# Designing a minibinder against a DUF6950 family protein

The target is a DUF6950 family protein from Endozoicomonas, or possibly one domain of it.

Target sequence: MRNHNWHVDLAHFIEERRHRPFVWGEHDCCLFCADAAVLTCGTDPAEPYRGRYDDEPGAWQALKDYGDGTIAGAWSKCFDEIEVRQIQRGDVCLFEANPAAELPQARHACALSFGSRLWVVTPGDGGLRTLPLSSAVKAWRVE

Starting binder sequence: NKKKKISVKQLKKIKKEFKKAFKKGNTDFLRNLFWALVDLFKDVIKESSKKDQKKLNDMLSELDKLGENATDELYEKFFDKIIKIIIKELKK

The predicted pose of the binder on its target:
């Protein structure tokens, strides 16, 4: 169940994070989205993985060690999967971030739906980036 | 009437923040606050007249058509109109 003020809380959350640089294990695509879920409904899909990694290889290893090896599995443990056309503001999705990645699980990243856009933390110091909603390939109802 | 007082407090807060974001030219934040207003007060808006609901739907459709081309000034204009609809319903 979403908190009463989740609408305004997410608007502020995005603004607060807008220029924050990417850091594996602190502010990455999946932790950004998990932090949004905690803010809106108090459920943390990333809870088993927090504090377990500080680089990209470590992230994939933590998914294997503490989950089923996939980002999607972490989200499905907490929330119902929905069709991408059903995405509402505050929901989380996967998009194809790195289609050339050798590991299939490394080809996708998390994004937060808000303001008719997807919000993404990508590597580098540039802060949040946006994508069209049509970029989503798998989605969950965050509530 | 505690529920109504909470709604008025929320409305005043989001209005103040929207005006601040507009003055600063913070386009992404003012847009996010606009959509937060629409979502937060969707049930209040559903109790409005069919005429007011049509006005809202027309405004939202125009913003969707314009996408990134919508100006900050258009968002402010529509924000003010939606605020008036919400205040009218809260006074009932």
């Amino acid at each position: 169940m979403r908190n009463h003020n989740w609408h305004v809380d997410l608007a502020h959350f995005i603004e607060e994070r807008r220029h924050r640089p990417f850091v594996w294990g602190e502010h990455d695509c999946c932790l950004f989205c998990a932090d949004a879920a905690v803010l809106t409904c108090g459920t943390d899909p990333a809870e088993p993985y927090r504090g377990r990694y500080d680089d990209e290889p470590g992230a994939w290893q933590a998914l294997k060690d503490y989950g089923d090896g996939t980002i999607a599995g972490a989200w499905s443990k907490c929330f119902d999967e929905i069709e991408v056309r059903q995405i509402q503001r505050g929901d989380v999705c996967l998009f194809e971030a790195n289609p050339a990645a050798e590991l299939p699980q490394a080809r996708h990243a998390c994004a937060l739906s808000f303001g008719s856009r997807l919000w993404v933390v990508t590597p580098g110091d540039g802060g949040l980036r946006t994508l069209p909603l049509s970029s989503a390939v798998k989605a969950w109802r965050v509530e | 009437n505690k529920k109504k007082k909470i709604s008025v407090k929320q409305l005043k807060k989001i209005k103040k923040e929207f005006k601040k974001a507009f003055k600063k030219g913070n386009t992404d934040f003012l847009r996010n606050l606009f959509w937060a207003l629409v979502d937060l007060f969707k049930d209040v808006i559903k109790e409005s007249s069919k005429k007011d609901q049509k006005k809202l739907n027309d405004m939202l459709s125009e913003l969707d058509k314009l996408g990134e081309n919508a100006t900050d000034e258009l968002y402010e204009k529509f924000f003010d109109k939606i605020i008036k609809i919400i205040i009218k319903e809260l006074k009932k």

All structures and binding changes here are computational predictions, not experimental observations.

## Leu33Thr and Asp39Gln

Problem: With the starting binder as the baseline, what do Leu33Thr and Asp39Gln do to the predicted strength of the complex?

Solution: They weaken it greatly, leaving no reliable pose. In the binder's second helix, Leu33 grazes target Ala11, while Asp39 packs against target His7 and forms a salt bridge with Arg89. Neutral glutamine cannot keep that charge pairing, but either substitution could be responsible.

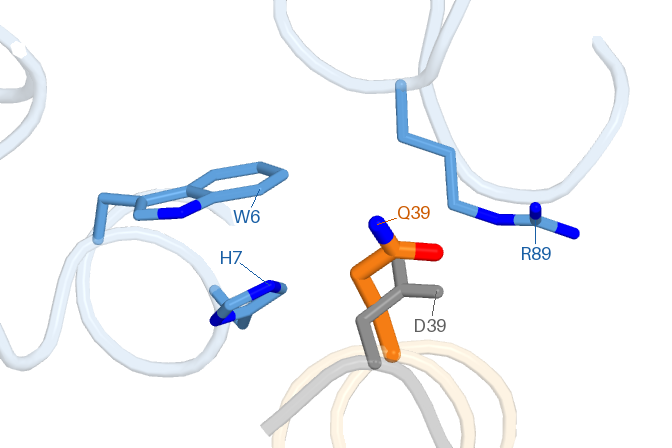
Asp39Gln near target Trp6, His7 and Arg89, with the old side chain gray, the new one orange and target residues blue. In every panel, a dashed line is a polar contact in that particular model; the text counts only contacts that most of the models share.

## Glu17Asp and Trp35Tyr

Problem: True or false: the Glu17Asp, Trp35Tyr variant is predicted to bind less tightly than the baseline.

Solution: False; it is predicted to bind more tightly. Asp17, in the first helix, keeps the hydrogen bond to target His12 but loses the packing. Tyr35, in the second, retains contact with target Arg89 and Gly115 and adds Ser116. Binder Arg31 gains a hydrogen bond to the target's Gly115 backbone and packs against Arg117. The smaller ring may fit better, though the credit cannot be divided. Both substitutions enter the baseline.

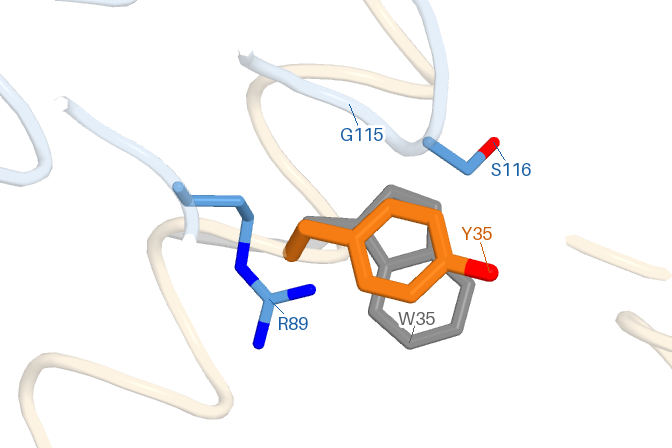
Trp35Tyr beside target Arg89, Gly115 and Ser116.

## Phe29Ser

Problem: Would Phe29Ser be a predicted gain or loss for binding?

Solution: A large loss, with no dependable pose. Phe29, in the second helix, lies against Ala11, His12 and Glu15 of a target helix. Serine is probably too small and polar to cover that surface.

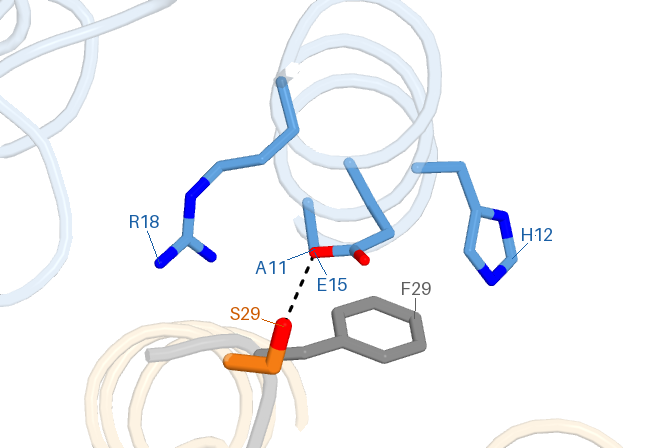
Phe29Ser with target Ala11, His12, Glu15 and Arg18.

## Asp17Phe and Glu68Gln

Problem: Would the Asp17Phe, Glu68Gln variant be expected to bind less well than the baseline?

Solution: Yes, far less well, and its placement is uncertain. Phenylalanine cannot make Asp17's hydrogen bond to target His12, and glutamine cannot make the salt bridge from binder loop residue Glu68 to target Arg117. Either loss might matter.

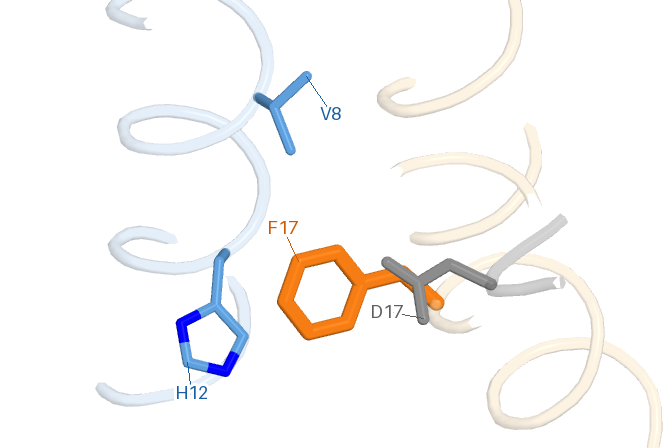
Asp17Phe near target Val8 and His12.

## Leu40Lys

Problem: What does Leu40Lys do to the modelled strength of the complex?

Solution: It strengthens it. Lysine keeps this second-helix position packed against target His7 and adds a hydrogen bond to Asn5. Its long chain and polar tip seem to suit this edge of the site. Binder Ile14 gains contact with target Val8, while Gln10 loses target Asn5 and Phe29 loses target Ala11. Lys40 joins the baseline.

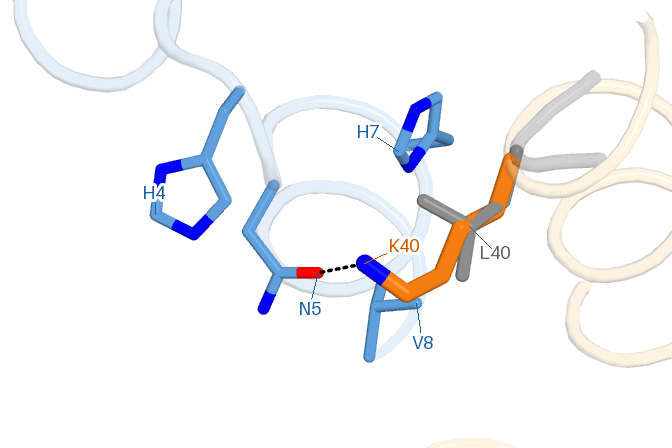
Leu40Lys with target His4, Asn5, His7 and Val8.

## Phe29Asp

Problem: True or false: the Phe29Asp variant is predicted to bind less tightly than the baseline.

Solution: True, much less tightly, and no convincing pose emerges. Aspartate removes the ring that packs against target His12 and Glu15, and its negative charge may repel Glu15.

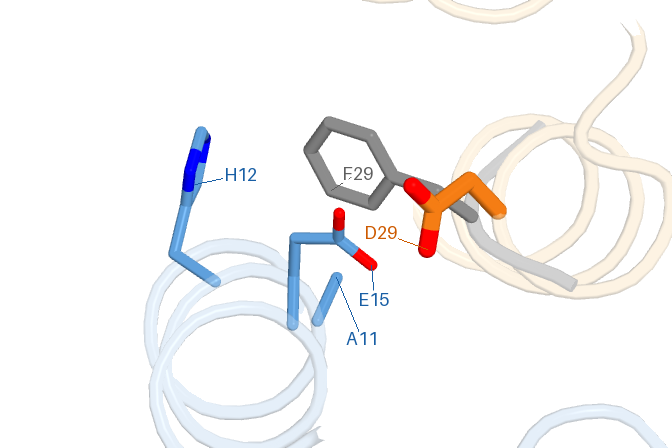
Phe29Asp laid onto the earlier design's pose, near target Ala11, His12 and Glu15.

## Phe29Trp and Leu33Phe

Problem: Would Phe29Trp with Leu33Phe be a gain or a loss for predicted binding?

Solution: A large loss, without a trustworthy pose. Phe29 already rests on target His12 and Glu15, and Leu33, one turn away, brushes target Ala11 and His12. Enlarging both may crowd the target helix, though neither can be blamed alone.

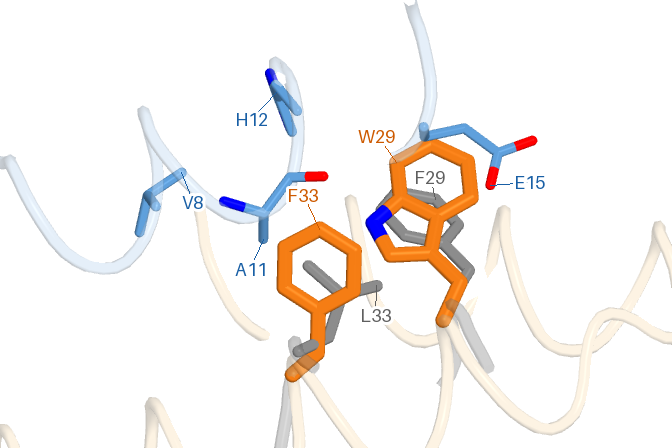
Phe29Trp and Leu33Phe with target Val8, Ala11, His12 and Glu15.

## Phe29Leu

Problem: Would the Phe29Leu variant be expected to bind less well than the baseline?

Solution: Yes, less well. Leucine keeps contact with target Glu15 but loses His12, which binder Asp17 now packs against. It costs less than serine or aspartate, suggesting that hydrophobic bulk helps and a flat ring helps more.

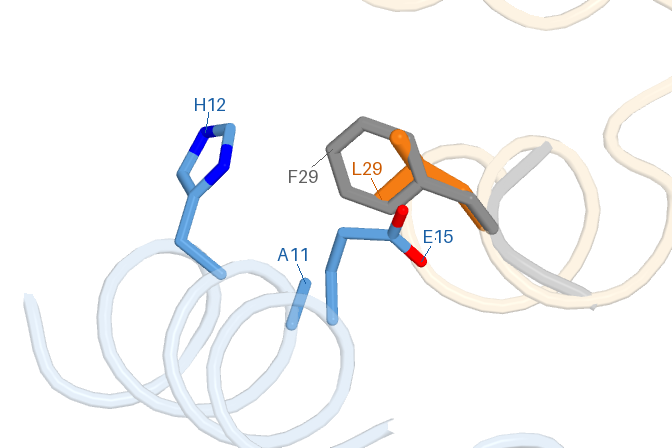
Phe29Leu beside target Ala11, His12 and Glu15.

## Asp39Glu

Problem: What does Asp39Glu do to the computed strength of the complex?

Solution: It weakens it. Glutamate preserves the salt bridge to target Arg89 and contact with Trp6 and His7, but no longer packs against Arg89. With the charge unchanged, the extra length probably spoils the fit.

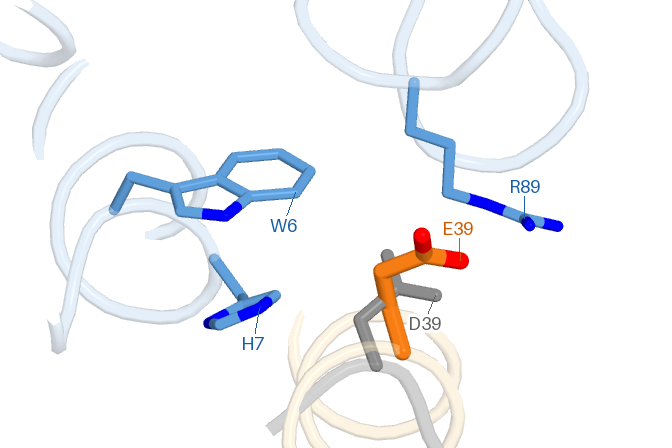
Asp39Glu with target Trp6, His7 and Arg89.

## Gln10Glu and Asp64Glu

Problem: True or false: the Gln10Glu, Asp64Glu variant is predicted to bind less tightly than the baseline.

Solution: False; tighter binding is predicted. In the first helix, Gln10 has no persistent target contact, whereas Glu10 hydrogen-bonds to target His4, as binder Lys40 now does too. In the third helix, Glu64 gives up Asp64's faint touch on target Ser116. The bonds to His4 plausibly explain the gain, though neither substitution is tested alone. Both enter the baseline.

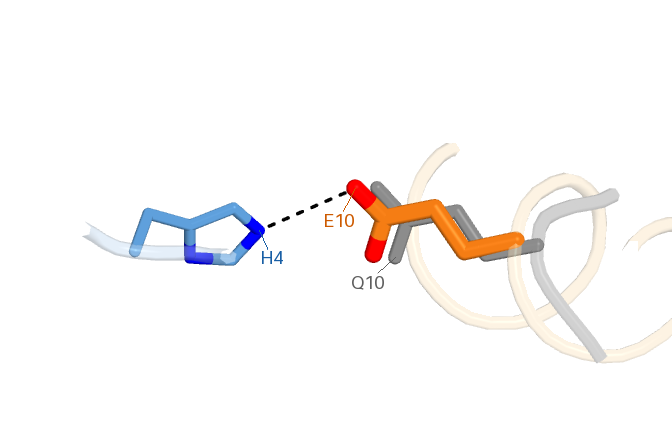
Gln10Glu beside target His4.

## Lys40Ala

Problem: Would Lys40Ala be a predicted gain or loss for binding?

Solution: A loss. Alanine still touches target His7 but cannot hydrogen-bond to His4 or Asn5, which likely explains the cost. Binder Arg31 also loses target Gly115 and Arg117, and Tyr35 loses target Ser116, while binder Asp28 gains a salt bridge to Arg117.

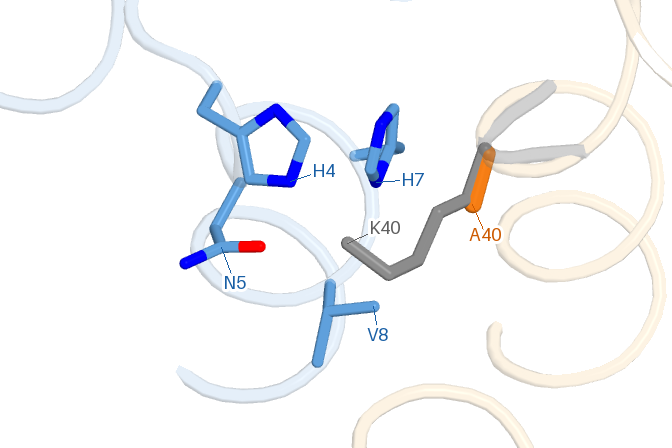
Lys40Ala with target His4, Asn5, His7 and Val8.

## Lys40Asn and Glu68Gly

Problem: Would the Lys40Asn, Glu68Gly variant be expected to bind less well than the baseline?

Solution: Yes, far less well. The shorter Asn40 keeps the bond to target Asn5, loses His4 and packs against Val8 instead of His7. Gly68 drops what is by now a marginal contact with target Arg117 and may loosen the binder's loop. Binder Arg31 loses its contacts, and Asn32 loses target Ala11. The two effects cannot be separated.

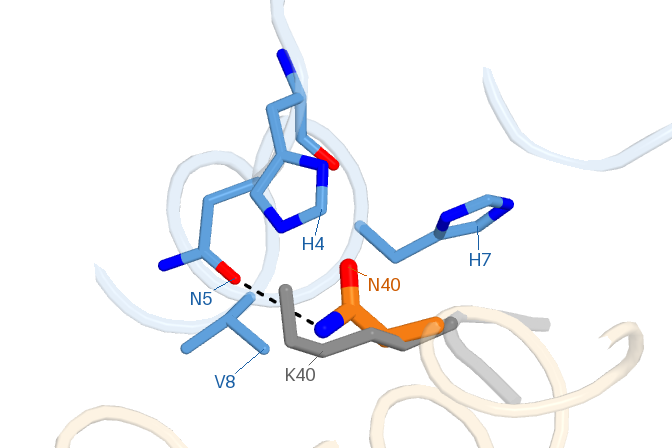
Lys40Asn with target His4, Asn5, His7 and Val8.

## Asn26Arg and Asn32Ser

Problem: What do Asn26Arg and Asn32Ser do to the predicted strength of the complex?

Solution: They weaken it sharply. Arg26, in a binder loop, turns a hydrogen bond with target Glu15 into a salt bridge, and Ser32, in the second helix, still packs against target Ala11 and Phe114. Binder Glu68 regains its salt bridge to target Arg117, while Arg31 loses its contacts. These changes do not explain so large a drop.

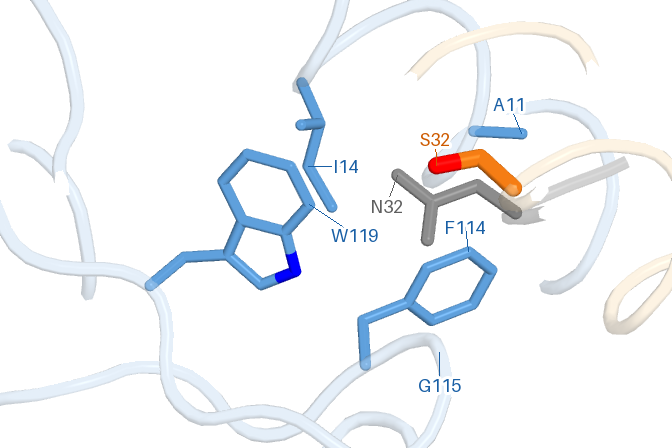
Asn32Ser among target Ala11, Ile14, Phe114, Gly115 and Trp119.

## Leu33Lys and Lys40Phe

Problem: True or false: the Leu33Lys, Lys40Phe variant is predicted to bind less tightly than the baseline.

Solution: True, by a wide margin, and the model cannot place it reliably. Phe40 cannot hydrogen-bond to target His4 or Asn5, and Lys33 puts a charge where leucine skims target Ala11 and His12. Either could be damaging.

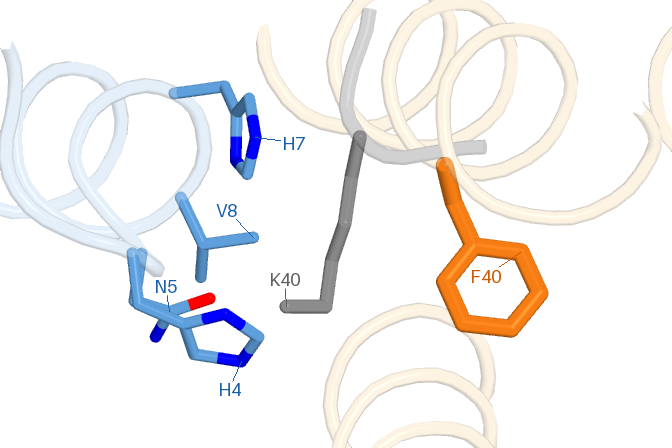
Lys40Phe laid onto the earlier design's pose, near target His4, Asn5, His7 and Val8.

## Leu33Trp

Problem: Would Leu33Trp be a gain or a loss for modelled binding?

Solution: A large loss. Tryptophan makes more contact than leucine, packing against target Val8, Ala11 and His12 and hydrogen-bonding to Glu15. But binder Phe29 shifts from target His12 toward Ile14, Arg18 and Trp119, Asn26 loses its bond to target Glu15, and Asp28 loses its salt bridge to target Arg18. The bulky ring apparently displaces better interactions than it creates.

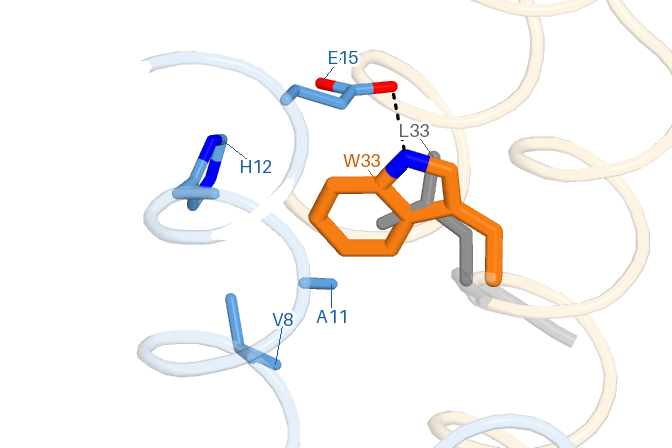
Leu33Trp against target Val8, Ala11, His12 and Glu15.

## Arg31Phe and Asn32Thr

Problem: Would the Arg31Phe, Asn32Thr variant be expected to bind less well than the baseline?

Solution: Yes, much less well. In the second helix, Phe31 packs against target Gly115 and Arg117 but cannot make arginine's backbone hydrogen bond. Thr32 adds target Ile14 and Trp119 to Ala11 and Phe114, while binder Tyr35 loses target Arg89 and Ser116. The new packing may unsettle the helix, but which substitution does so is unclear.

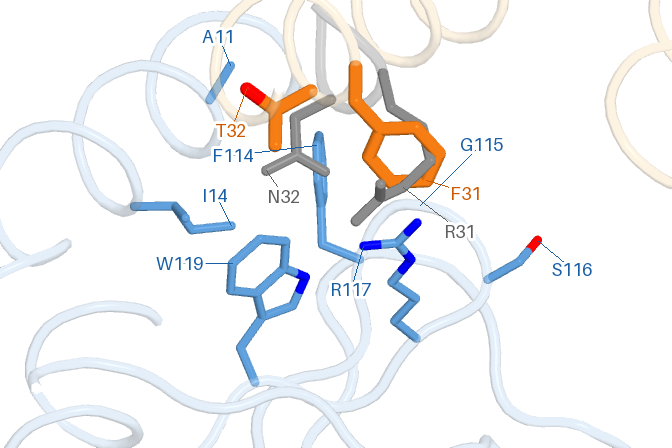
Arg31Phe and Asn32Thr with target Ala11, Ile14, Phe114, Gly115, Ser116, Arg117 and Trp119.

## Arg31Glu

Problem: What does Arg31Glu do to the predicted strength of the complex?

Solution: Nothing notable. Glutamate loses the bond to target Gly115 and only grazes Arg117, but it also ends the close approach of two positive charges. These effects may cancel. Arg31's contacts thus look dispensable, and their loss probably does not explain earlier drops. The baseline keeps arginine.

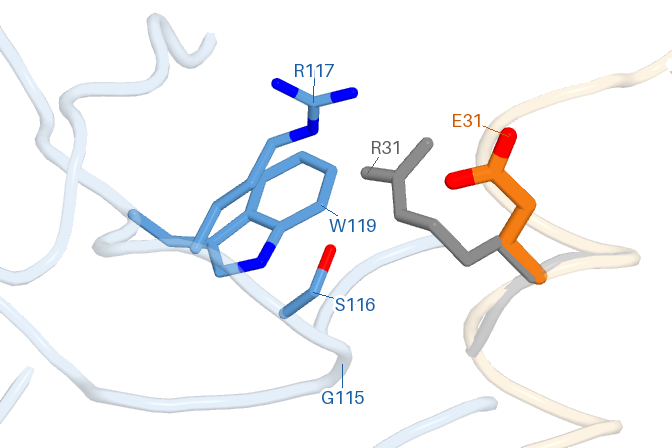
Arg31Glu near target Gly115, Ser116, Arg117 and Trp119.

## Leu33Trp and Ala36His

Problem: True or false: the Leu33Trp, Ala36His variant is predicted to bind less tightly than the baseline.

Solution: True, far less tightly, with no credible pose. Ala36, in the second helix, sits against target His7 and Val8, where histidine may not fit. Leu33Trp is already very costly alone, so histidine's share is uncertain.

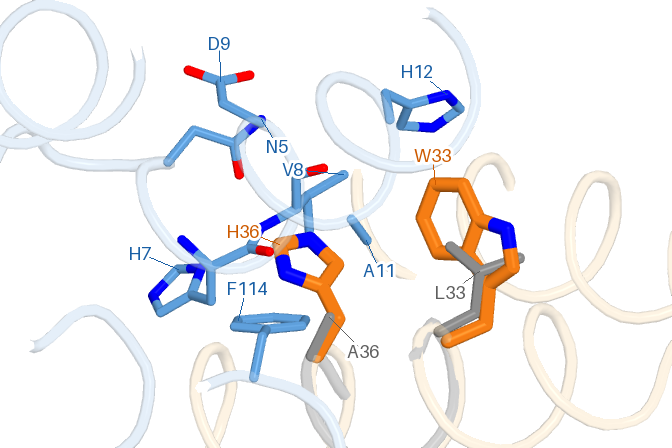
Leu33Trp and Ala36His laid onto the earlier design's pose, near target Asn5, His7, Val8, Asp9, Ala11, His12 and Phe114.

## Asp39Ser

Problem: Would Asp39Ser be a predicted gain or loss for binding?

Solution: A large loss. Serine keeps target His7 but loses Trp6 and Arg89, including the salt bridge. Binder Arg31's contacts and Tyr35's with target Ser116 also go, and new contacts from Glu10 to target His4 and Asp28 to target Arg117 do not compensate. Since glutamate costs less, the negative charge appears important.

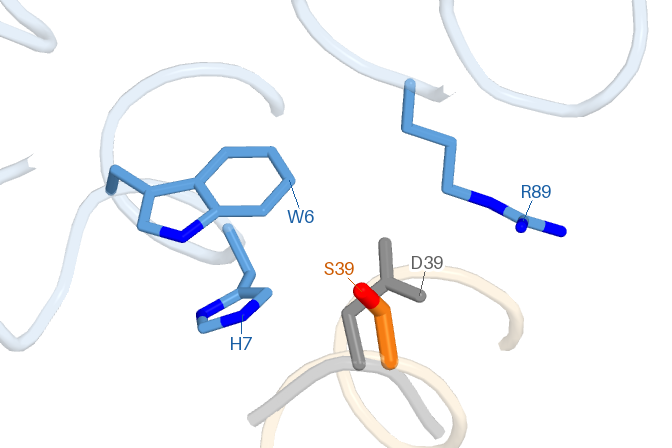
Asp39Ser with target Trp6, His7 and Arg89.

## What this target wants from a binder

The best design carries Gln10Glu, Glu17Asp, Trp35Tyr, Leu40Lys and Asp64Glu. It is predicted to bind far better than the starting binder, with a confidently modelled interface.

Final binder sequence: NKKKKISVKELKKIKKDFKKAFKKGNTDFLRNLFYALVDKFKDVIKESSKKDQKKLNDMLSELEKLGENATDELYEKFFDKIIKIIIKELKK

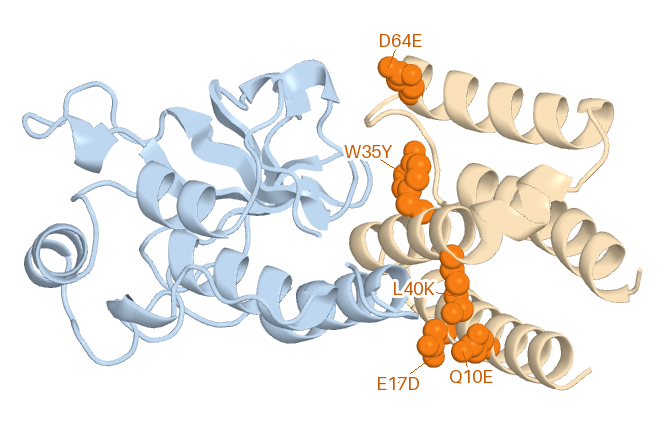
The final complex, with the target pale blue, the binder pale orange and side chains that differ from the start as orange spheres.

The binder's second helix carries most of the interface. Single substitutions show that the predictions favor phenylalanine at 29 against target His12 and Glu15, a short acid at 39 against target Arg89, and lysine at 40 reaching target His4 and Asn5. Position 31 accepts either arginine or glutamate.

With less direct evidence, they favor binder Tyr35 against target Arg89, Gly115 and Ser116, and acids at 10 and 17 bonding to target His4 and His12. They also favor keeping binder Asn26 by target Glu15, Asp28 by target Arg18, Asn32 by target Phe114 and a small Ala36 by target His7 and Val8.

The predictions disfavor small polar residues at 29, lengthening or neutralizing Asp39, trimming Lys40 to alanine, and tryptophan in place of Leu33, where extra contacts appear to come at the expense of the existing fit.